The target is a DUF433 domain-containing protein from the Microgenomates group, and the sequence used may be just one domain of it. Its binding site is mostly helical, with flanking loops, and mixes hydrophobic side chains with charged ones.

Target sequence: MHTYQIFSVEGNEIPFIPKKLFSEYPDIVSDLNIHSGWPCIKNTRIKATDIFMAQVLKGYGIEKMVLDFKSMSIKVTKKELEEACRFTIEWLHALNEKKTTKTSK

The starting binder was a nanobody, numbered here sequentially along the chain: QVQLVESGGGLVQPGGSLRLSCAASGFTFEGALMNWYRQVPGQGLEWVTSIAFFGYTAYADSVKGRFTVSRDNPKSTVSLQMNSLKPEDTGVYYCMAEVFDGTVTYHWGQGTQVTVSS

Modelled complex:
Amino acid sequence: MHTYQIFSVEGNEIPFIPKKLFSEYPDIVSDLNIHSGWPCIKNTRIKATDIFMAQVLKGYGIEKMVLDFKSMSIKVTKKELEEACRFTIEWLHALNEKKTTKTSK
Amino acid sequence: QVQLVESGGGLVQPGGSLRLSCAASGFTFEGALMNWYRQVPGQGLEWVTSIAFFGYTAYADSVKGRFTVSRDNPKSTVSLQMNSLKPEDTGVYYCMAEVFDGTVTYHWGQGTQVTVSS
């Protein structure tokens, strides 16, 4: 039986993730030994949410990210970075759908 | 326009600690890959560590576990905490920014001297 715990953001709790997202984005994985299971690009410690936030909040383009990771000798592809962003967008959408189907009075 | 100013170097005994700082201006700091390099006497320039905007870091094998790089994006600073210092860490430490503005440009500070000697 899987148990998802939702901590506060400060408590590092992972919000609900539909299992189908990992099927749709096989390069994004959850490993409990890497960032406590936060979704990361396969074979890296790069959280998908960090890539999305860098692109969205600061306009940090995917091309520049590829160059930075290459300079740091970290193997990651443009495709994987794009998938990290798409995974995060779909995750946020799923969380919003879950929130809108709950009755809070 | 681009300026990188290192500080915090000095003389320290083996096993000691130092904290270097690099103050940056004249470019979009958040978009830059920030690096520390060092010039060890009698050797070429050696990469020490890098830190990306989102905090992702990489370290040379010779400093892993002893050195910690950090950045404060609102203050446009990068720091290097150096612990368990060894005589072979002696050198001039340079802050370097890799800035993308259509192509990658490289900007260097003046360096700060670190001397580890008993």
């Amino acid at each position: 039986m899987h148990t998802y715990q939702i901590f506060s953001v400060e408590g590092n709790e992972i919000p609900f993730i539909p299992k189908k997202l990992f099927s749709e984005y096989p390069d994004i994985v959850s490993d409990l030994n890497i960032h406590s299971g936060w979704p990361c690009i396969k074979n890296t410690r790069i959280k998908a949410t960090d890539i999305f936030m860098a692109q969205v909040l600061k306009g940090y383009g995917i091309e520049k990210m590829v160059l930075d990771f290459k300079s740091m000798s970290i193997k990651v592809t443009k495709k994987e970075l794009e998938e990290a962003c798409r995974f995060t967008i779909e995750w946020l959408h799923a969380l919003n759908e879950k929130k809108t189907t709950k009755t809070s009075k | 326009q681009v300026q990188l100013v290192e500080s915090g170097g000095g003389l320290v005994q083996p096993g000691g600690s130092l904290r270097l700082s690099c103050a940056a201006s004249g470019f979009t700091f958040e978009g830059a890959l920030m690096n520390w390099y060092r010039q060890v006497p009698g050797q070429g320039l050696e990469w020490v560590t890098s830190i990306a905007f989102f905090g992702y870091t990489a370290y040379a094998d010779s400093v892993k576990g002893r050195f910690t790089v950090s950045r404060d994006n609102p203050k446009s600073t990068v720091s290097l905490q150096m612990n368990s210092l060894k005589p072979e860490d002696t050198g001039v430490y340079y802050c370097m920014a890799e800035v993308f503005d259509g192509t990658v440009t490289y900007h260097w500070g003046q360096g700060t001297q670190v001397t580890v000697s008993s």

The structures and binding effects described, however plausible, were all computed and never measured.

At the start, the binder's CDR2 lay across the hydrophobic part of the site, with Phe53, Phe54 and Tyr56 against target residues including Ile46, Ala54, Tyr60 and Phe69. CDR1 and CDR3 reached the target's Lys58, Lys64, Asp68 and Ser71. Each candidate was made from, and compared with, the best design so far, called the reference.

The first candidate combined serine 50 to methionine, phenylalanine 53 to methionine and alanine 58 to valine, all in CDR2; binding dropped, according to the model. Phe53 had rested on the target's Ala54 and Tyr60, while Ser50 and Ala58 lay by its Met72. Added bulk or the lost ring could have been responsible, but no reliable pose emerged to distinguish them.

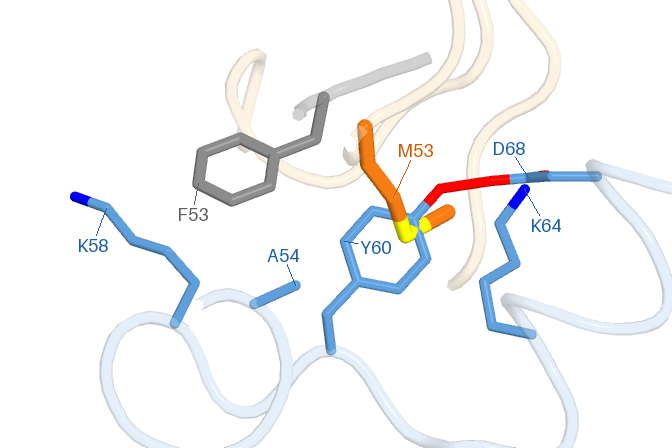
Phenylalanine 53 to methionine, overlaid on the reference pose near target Ala54 and Tyr60, with the old side chain gray, the new one orange and target residues blue. Throughout, dashed lines are the polar contacts of just the one model drawn; the text counts only contacts that most of the models share.

Glutamate 30 to valine, leucine 33 to arginine and glutamate 98 to leucine together gave a much worse predicted binder. In CDR1, Glu30 had touched the target's Lys58, and Leu33 its Asp68 and Met72; in CDR3, Glu98 had hydrogen-bonded to target Ser71. Each mutation reversed the polarity of a contact residue, and the model could not place the candidate with confidence.

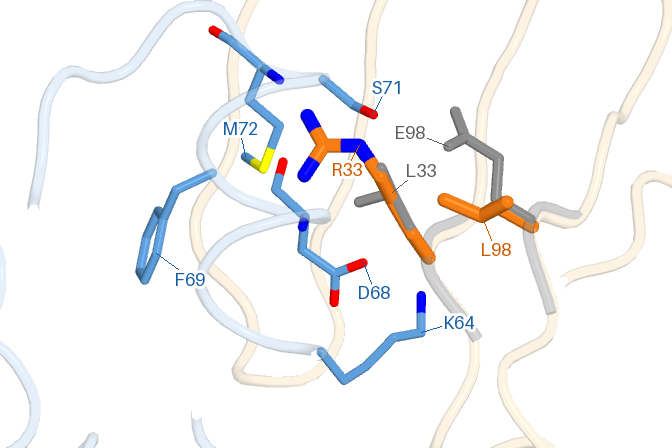
Leucine 33 to arginine and glutamate 98 to leucine, overlaid on the reference pose by target Asp68, Ser71 and Met72.

With leucine 33 to phenylalanine, threonine 57 to arginine and glutamate 98 to glutamine, the predicted binding outlook was strongly negative. Thr57, in CDR2, had only grazed the target's Met72, and glutamine can still form hydrogen bonds. A ring might have crowded the space Leu33 filled beside target Asp68 and Met72, but without a dependable pose that remained a guess.

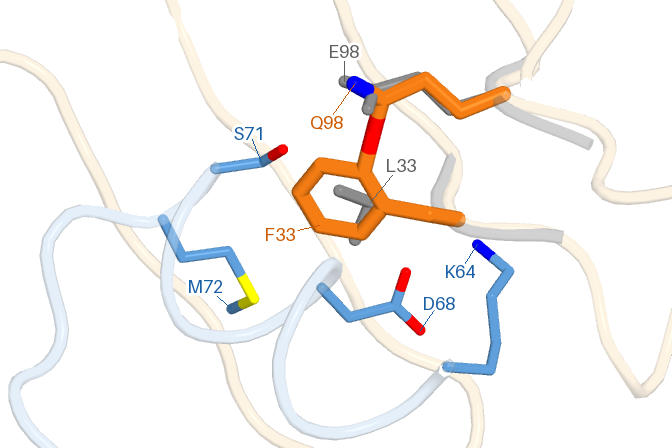
Leucine 33 to phenylalanine and glutamate 98 to glutamine, overlaid on the reference pose by target Asp68, Ser71 and Met72.

Leucine 33 to proline with phenylalanine 53 to leucine was a predicted setback. Proline restricts the backbone, and leucine offers less surface than the ring that had met the target's Ala54 and Tyr60. Either could have mattered, and the pose was too uncertain to say.

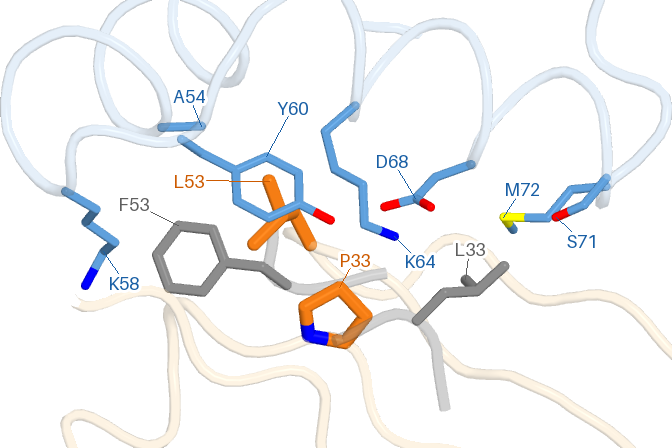
Phenylalanine 53 to leucine and leucine 33 to proline, with target Ala54, Tyr60, Asp68 and Met72.

Phenylalanine 100 to tyrosine, in CDR3, left predicted binding about where it was. The ring stayed on the target's Lys64 but left its Leu67, and the binder's Phe54 lost contact with target Asp50. The hydroxyl found no partner, which suggested it was merely tolerated. The starting design remained the reference.

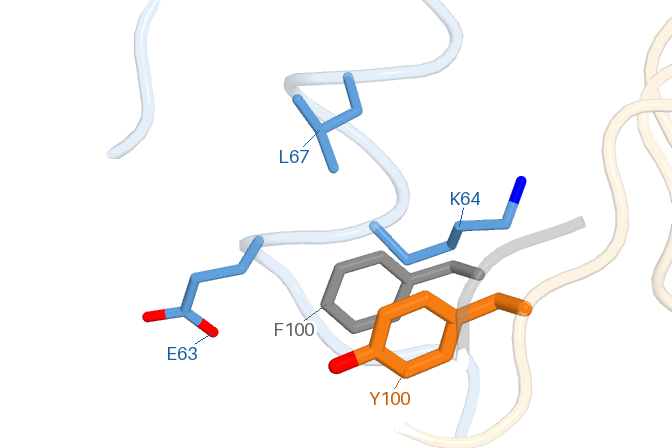
Phenylalanine 100 to tyrosine beside target Glu63, Lys64 and Leu67.

For glycine 31 to serine with alanine 58 to glycine, computed affinity went up. Gly31, in CDR1, had only brushed the target's Tyr60 and Lys64, whereas Ser31 made a backbone hydrogen bond to Tyr60. Gly58 largely gave up the target's Met72, which the binder's framework Trp47 now contacted, and Phe100 reached target Gly59. The nanobody may have seated more closely, though neither mutation was tested alone. Both entered the new reference.

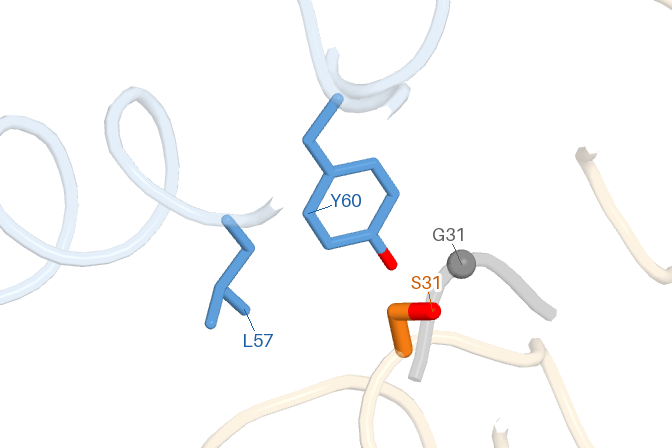
Glycine 31 to serine near target Leu57 and Tyr60.

The next candidate carried threonine 28 to aspartate, phenylalanine 54 to tyrosine and phenylalanine 100 to tyrosine; modelled binding rose. Position 28, in CDR1, had no stable target contact before or after. Tyr54 kept the packing on the target's Asp50, Met53 and Ala54, while the ring at 100 moved from target Gly59 to Gly61 and Lys64. The binder's Glu30 and Glu98 gained salt bridges to target Lys58 and Lys64, respectively. These may explain the gain, but no single mutation could be credited, and all three were carried forward.

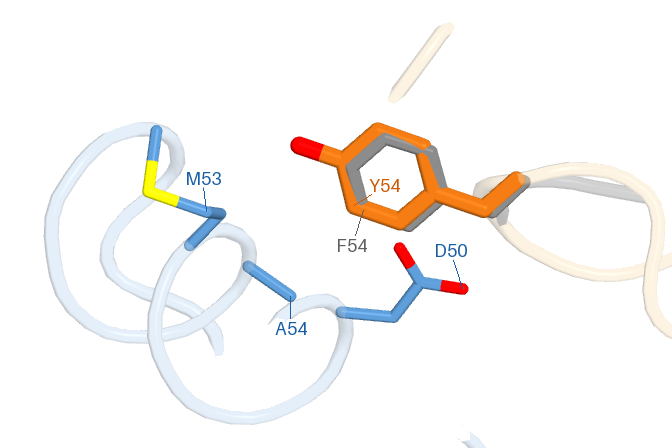
Phenylalanine 54 to tyrosine against target Asp50, Met53 and Ala54.

Phenylalanine 53 to glycine gave a roughly equal binder in the prediction. The ring had by now been nestled among the target's Ile51, Ala54, Tyr60, Met65 and Phe69, and glycine scarcely reached Tyr60. However, the pose shifted: the binder's Tyr54 moved onto target Tyr60, and Glu30 and Ser31 made backbone hydrogen bonds to target Tyr60 and Lys64. That apparently offset the missing ring and the loss of Glu30's salt bridge. The reference kept Phe53.

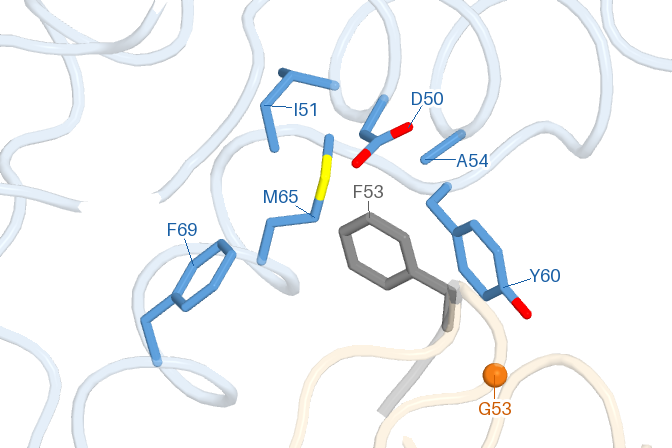
Phenylalanine 53 to glycine amid target Ile51, Ala54, Tyr60, Met65 and Phe69.

With glutamate 30 to glutamine, alanine 52 to isoleucine and glycine 58 to alanine, the computed outlook for binding was sharply negative. Neutral Gln30 could not keep the salt bridge to the target's Lys58, and the binder's Glu98 and Val104 both left target Lys64. Ile52 spread from the target's Met72 onto Asp68 and Phe69, and Ala58 regained Met72. The extra packing did not rescue the candidate, perhaps because it came with crowding.

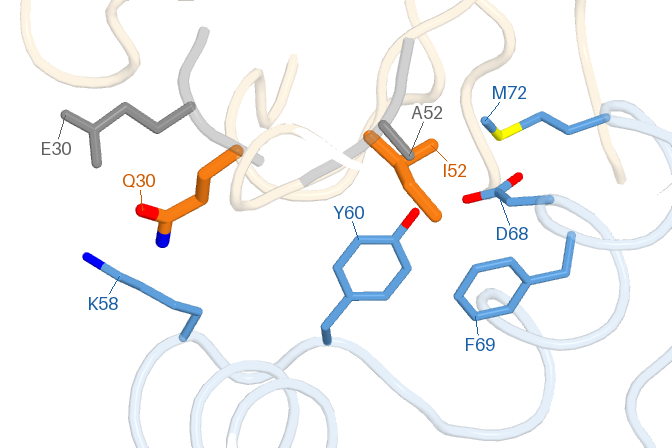
Alanine 52 to isoleucine and glutamate 30 to glutamine, with target Lys58, Asp68, Phe69 and Met72.

Tyrosine 54 to histidine was a large setback in the model. Histidine kept the target's Asp50 but lost Met53 and Ala54, and the binder's Glu98 and Val104 again left target Lys64. The smaller, more polar ring probably covered this hydrophobic stretch of helix poorly.

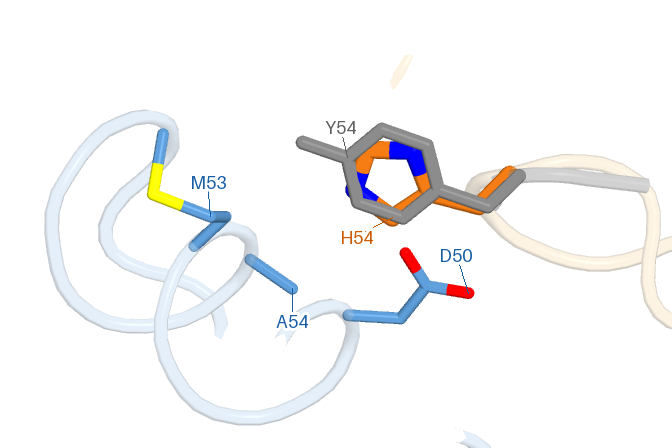
Tyrosine 54 to histidine by target Asp50, Met53 and Ala54.

Tyrosine 54 to phenylalanine, a reversion, strengthened predicted binding. The ring held the target's Asp50, Met53 and Ala54 and added Lys58, while the binder's Ser31 gained a backbone hydrogen bond to target Lys64. Glu98 and Val104 left that lysine here too, so that loss alone was unlikely to explain the histidine result. Glu98 also moved away from the like charge of target Asp68. Position 54 seemed to prefer a nonpolar ring, and this candidate became the reference.

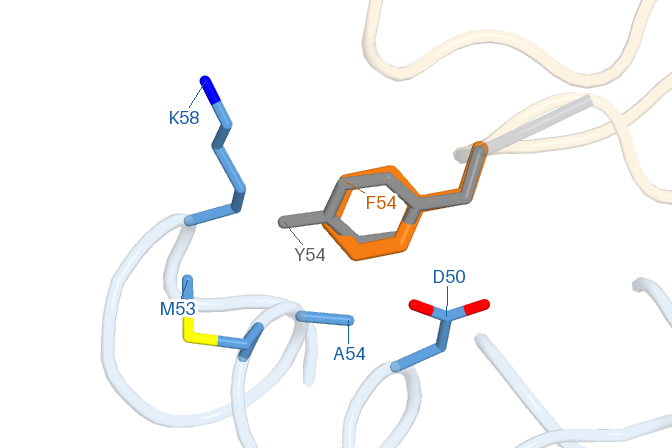
Tyrosine 54 to phenylalanine with target Asp50, Met53, Ala54 and Lys58.

For alanine 52 to glutamine, computed affinity was far down. Glutamine still lay on the target's Met72, but the pose shifted. The binder's Phe53 traded target Ile51 and Met65 for Lys58, and Ser31 lost its bond to target Lys64. Together with the isoleucine candidate, this suggested little spare room at position 52.

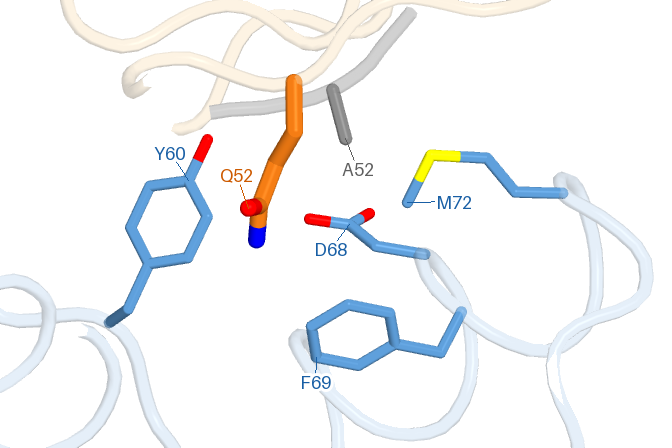
Alanine 52 to glutamine near target Asp68, Phe69 and Met72.

Another candidate joined leucine 33 to isoleucine, phenylalanine 53 to valine and tyrosine 100 to glutamate; binding fell steeply, by the model's estimate. The mutations reshaped the side chain on the target's Asp68 and Met72, and removed the rings from its hydrophobic patch and from Lys64. Glutamate might have paired with that lysine, but no trustworthy pose was found and the effects could not be separated.

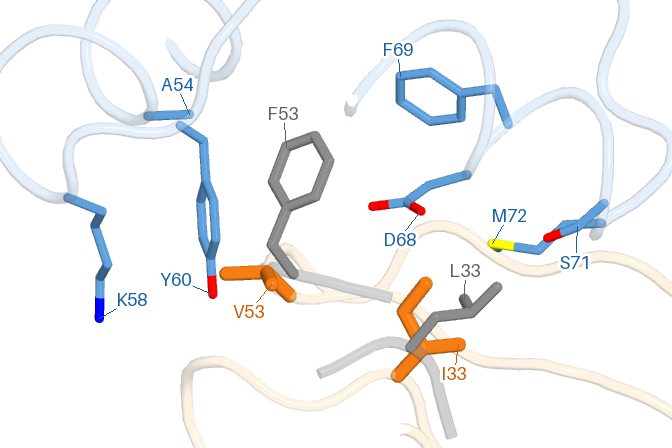
Phenylalanine 53 to valine and leucine 33 to isoleucine, with target Ala54, Tyr60, Asp68 and Met72.

Glutamate 98 to arginine gave a better predicted binder. Glu98 had been left just skimming the target's Ser71. Arginine formed a salt bridge with target Asp68, hydrogen-bonded to Ser71 and the backbone of Leu67, and packed against Leu67 as well. A long, positive hydrogen-bond donor appeared to suit this acidic spot, even though the binder's Leu33 lost target Met72. Arg98 joined the reference.

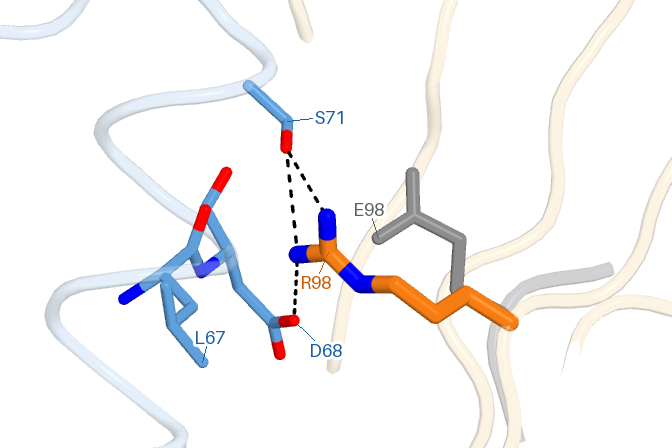
Glutamate 98 to arginine beside target Leu67, Asp68 and Ser71.

After glycine 58 to methionine, the predicted binding outlook was much poorer. Gly58 had sat at the very edge of the target's Met72, and the candidate had no convincing pose. A long side chain probably did not fit there, in keeping with the candidates that carried valine or restored alanine, although those had other mutations too.

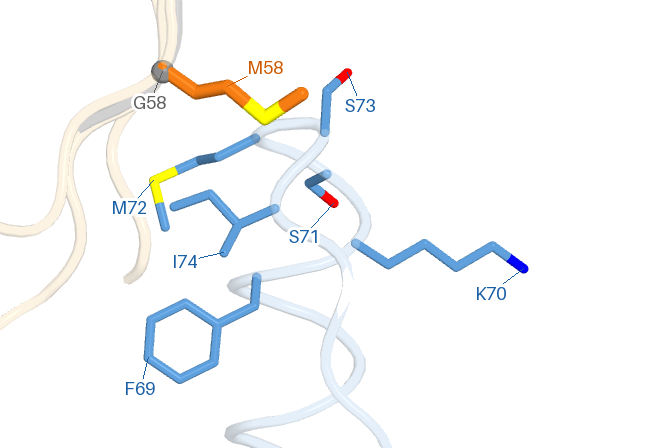
Glycine 58 to methionine, overlaid on the reference pose near target Ser71, Met72 and Ile74.

Tyrosine 56 to isoleucine with arginine 98 to methionine was predicted to be a severe setback. Tyr56 had packed on the target's Ile46, Asp50 and Phe69 while hydrogen-bonding to Asp50 and the backbone of Lys47. Neither nonpolar replacement could reproduce the side-chain hydrogen bonds, nor could methionine keep the salt bridge to target Asp68. The model settled on no clear pose.

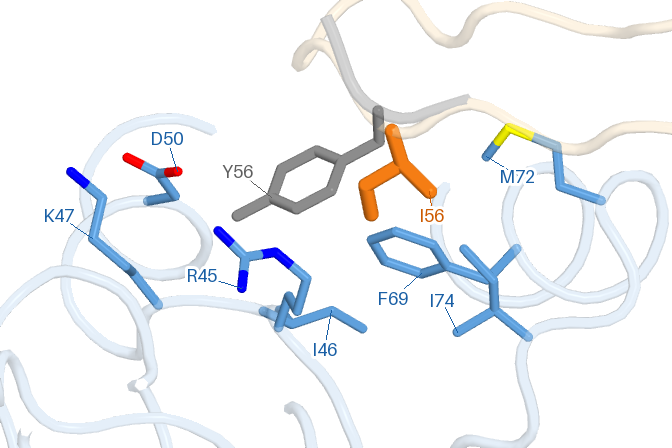
Tyrosine 56 to isoleucine, overlaid on the reference pose among target Ile46, Lys47, Asp50 and Phe69.

Tyrosine 56 to lysine, on its own, greatly weakened predicted binding. Lysine could in principle have paired with the target's Asp50, yet no reliable pose formed. The pocket seemed to need what tyrosine supplied: a flat ring for target Ile46 and Phe69, tipped with a hydroxyl for the polar groups.

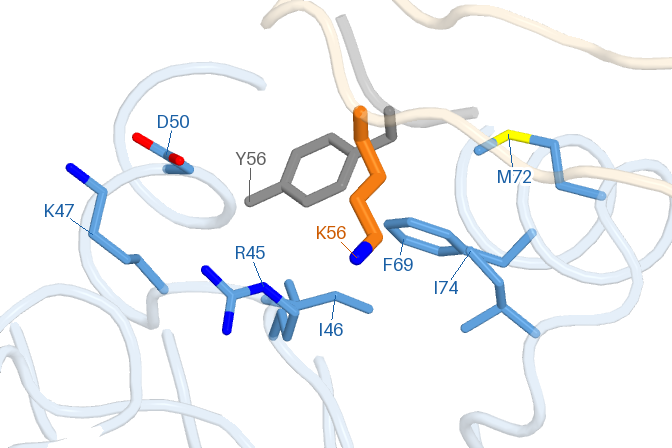
Tyrosine 56 to lysine among target Ile46, Lys47, Asp50 and Phe69.

For glutamate 30 to arginine, computed affinity was sharply down. The salt bridge to the target's Lys58 vanished, arginine found no lasting contact, and the binder's Phe54 also came off Lys58. Facing the lysine with another positive charge was the likely cause.

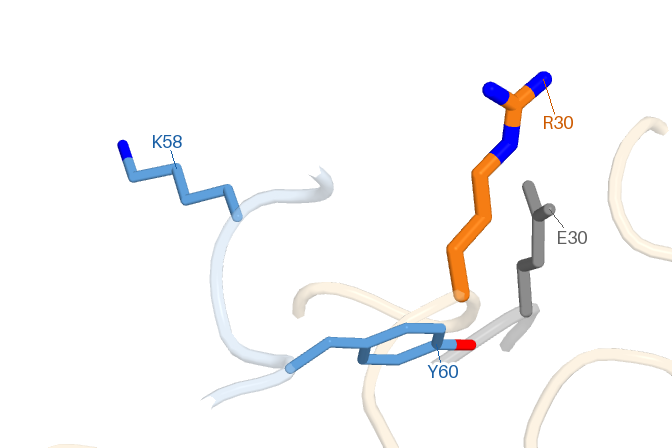
Glutamate 30 to arginine near target Lys58 and Tyr60.

Phenylalanine 53 to leucine was tried alone; modelled binding dropped heavily. Leucine kept the target's Ala54 and Tyr60 but lost Ile51, Met65 and Phe69, and the binder's Phe54 left target Lys58. New packing by Glu30 on target Lys58 and by Leu33 on target Met72 did not compensate. Size alone could not explain this, since glycine had been neutral in an earlier reference. Possibly leucine underfilled the patch without allowing the rearrangement that glycine permitted.

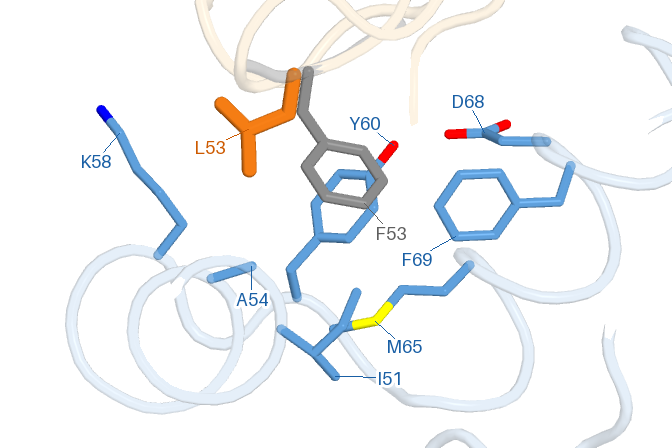
Phenylalanine 53 to leucine amid target Ile51, Ala54, Tyr60, Met65 and Phe69.

The best design was therefore the candidate that introduced Arg98, which also carried Asp28, Ser31, Gly58 and Tyr100. It had a confidently modelled interface and was predicted to bind far better than the start.

Final sequence: QVQLVESGGGLVQPGGSLRLSCAASGFDFESALMNWYRQVPGQGLEWVTSIAFFGYTGYADSVKGRFTVSRDNPKSTVSLQMNSLKPEDTGVYYCMARVYDGTVTYHWGQGTQVTVSS

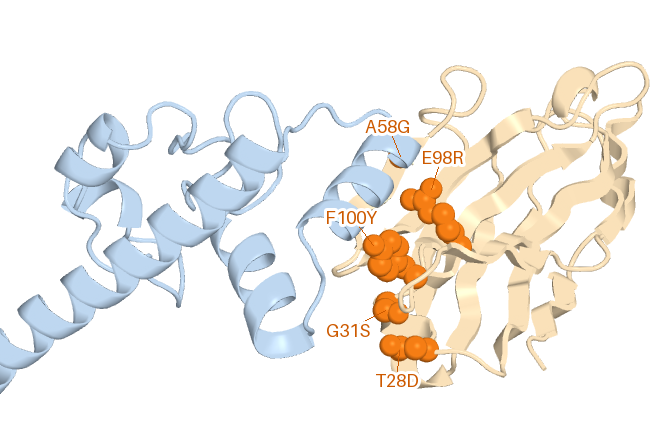
The whole final complex, with the target pale blue, the binder pale orange and side chains that differ from the start shown as orange spheres.

Overall, the predictions favored an aromatic CDR2 at the center of the interface. Phe53 filled the target's patch of Ile51, Ala54, Tyr60, Met65 and Phe69, Phe54 covered its Met53 and Ala54, and Tyr56 combined packing with hydrogen bonds to its Asp50 and Lys47 backbone. Around that core they favored complementary charges, with the binder's Glu30 facing target Lys58 and Arg98 facing target Asp68.

Beside the target's Met72 they favored small binder residues, Ala52 and Gly58, with Trp47 and Ser50 packing alongside. Ser31 offered a backbone hydrogen bond to target Lys64, and either phenylalanine or tyrosine served at position 100. Asp28 had no demonstrated role. Leu33 looked safest left alone, though it was only ever changed in combination.

The predictions argued against bulk at binder positions 52 and 58, a positive charge at 30, leucine at 53, histidine at 54 and giving up the tyrosine at 56.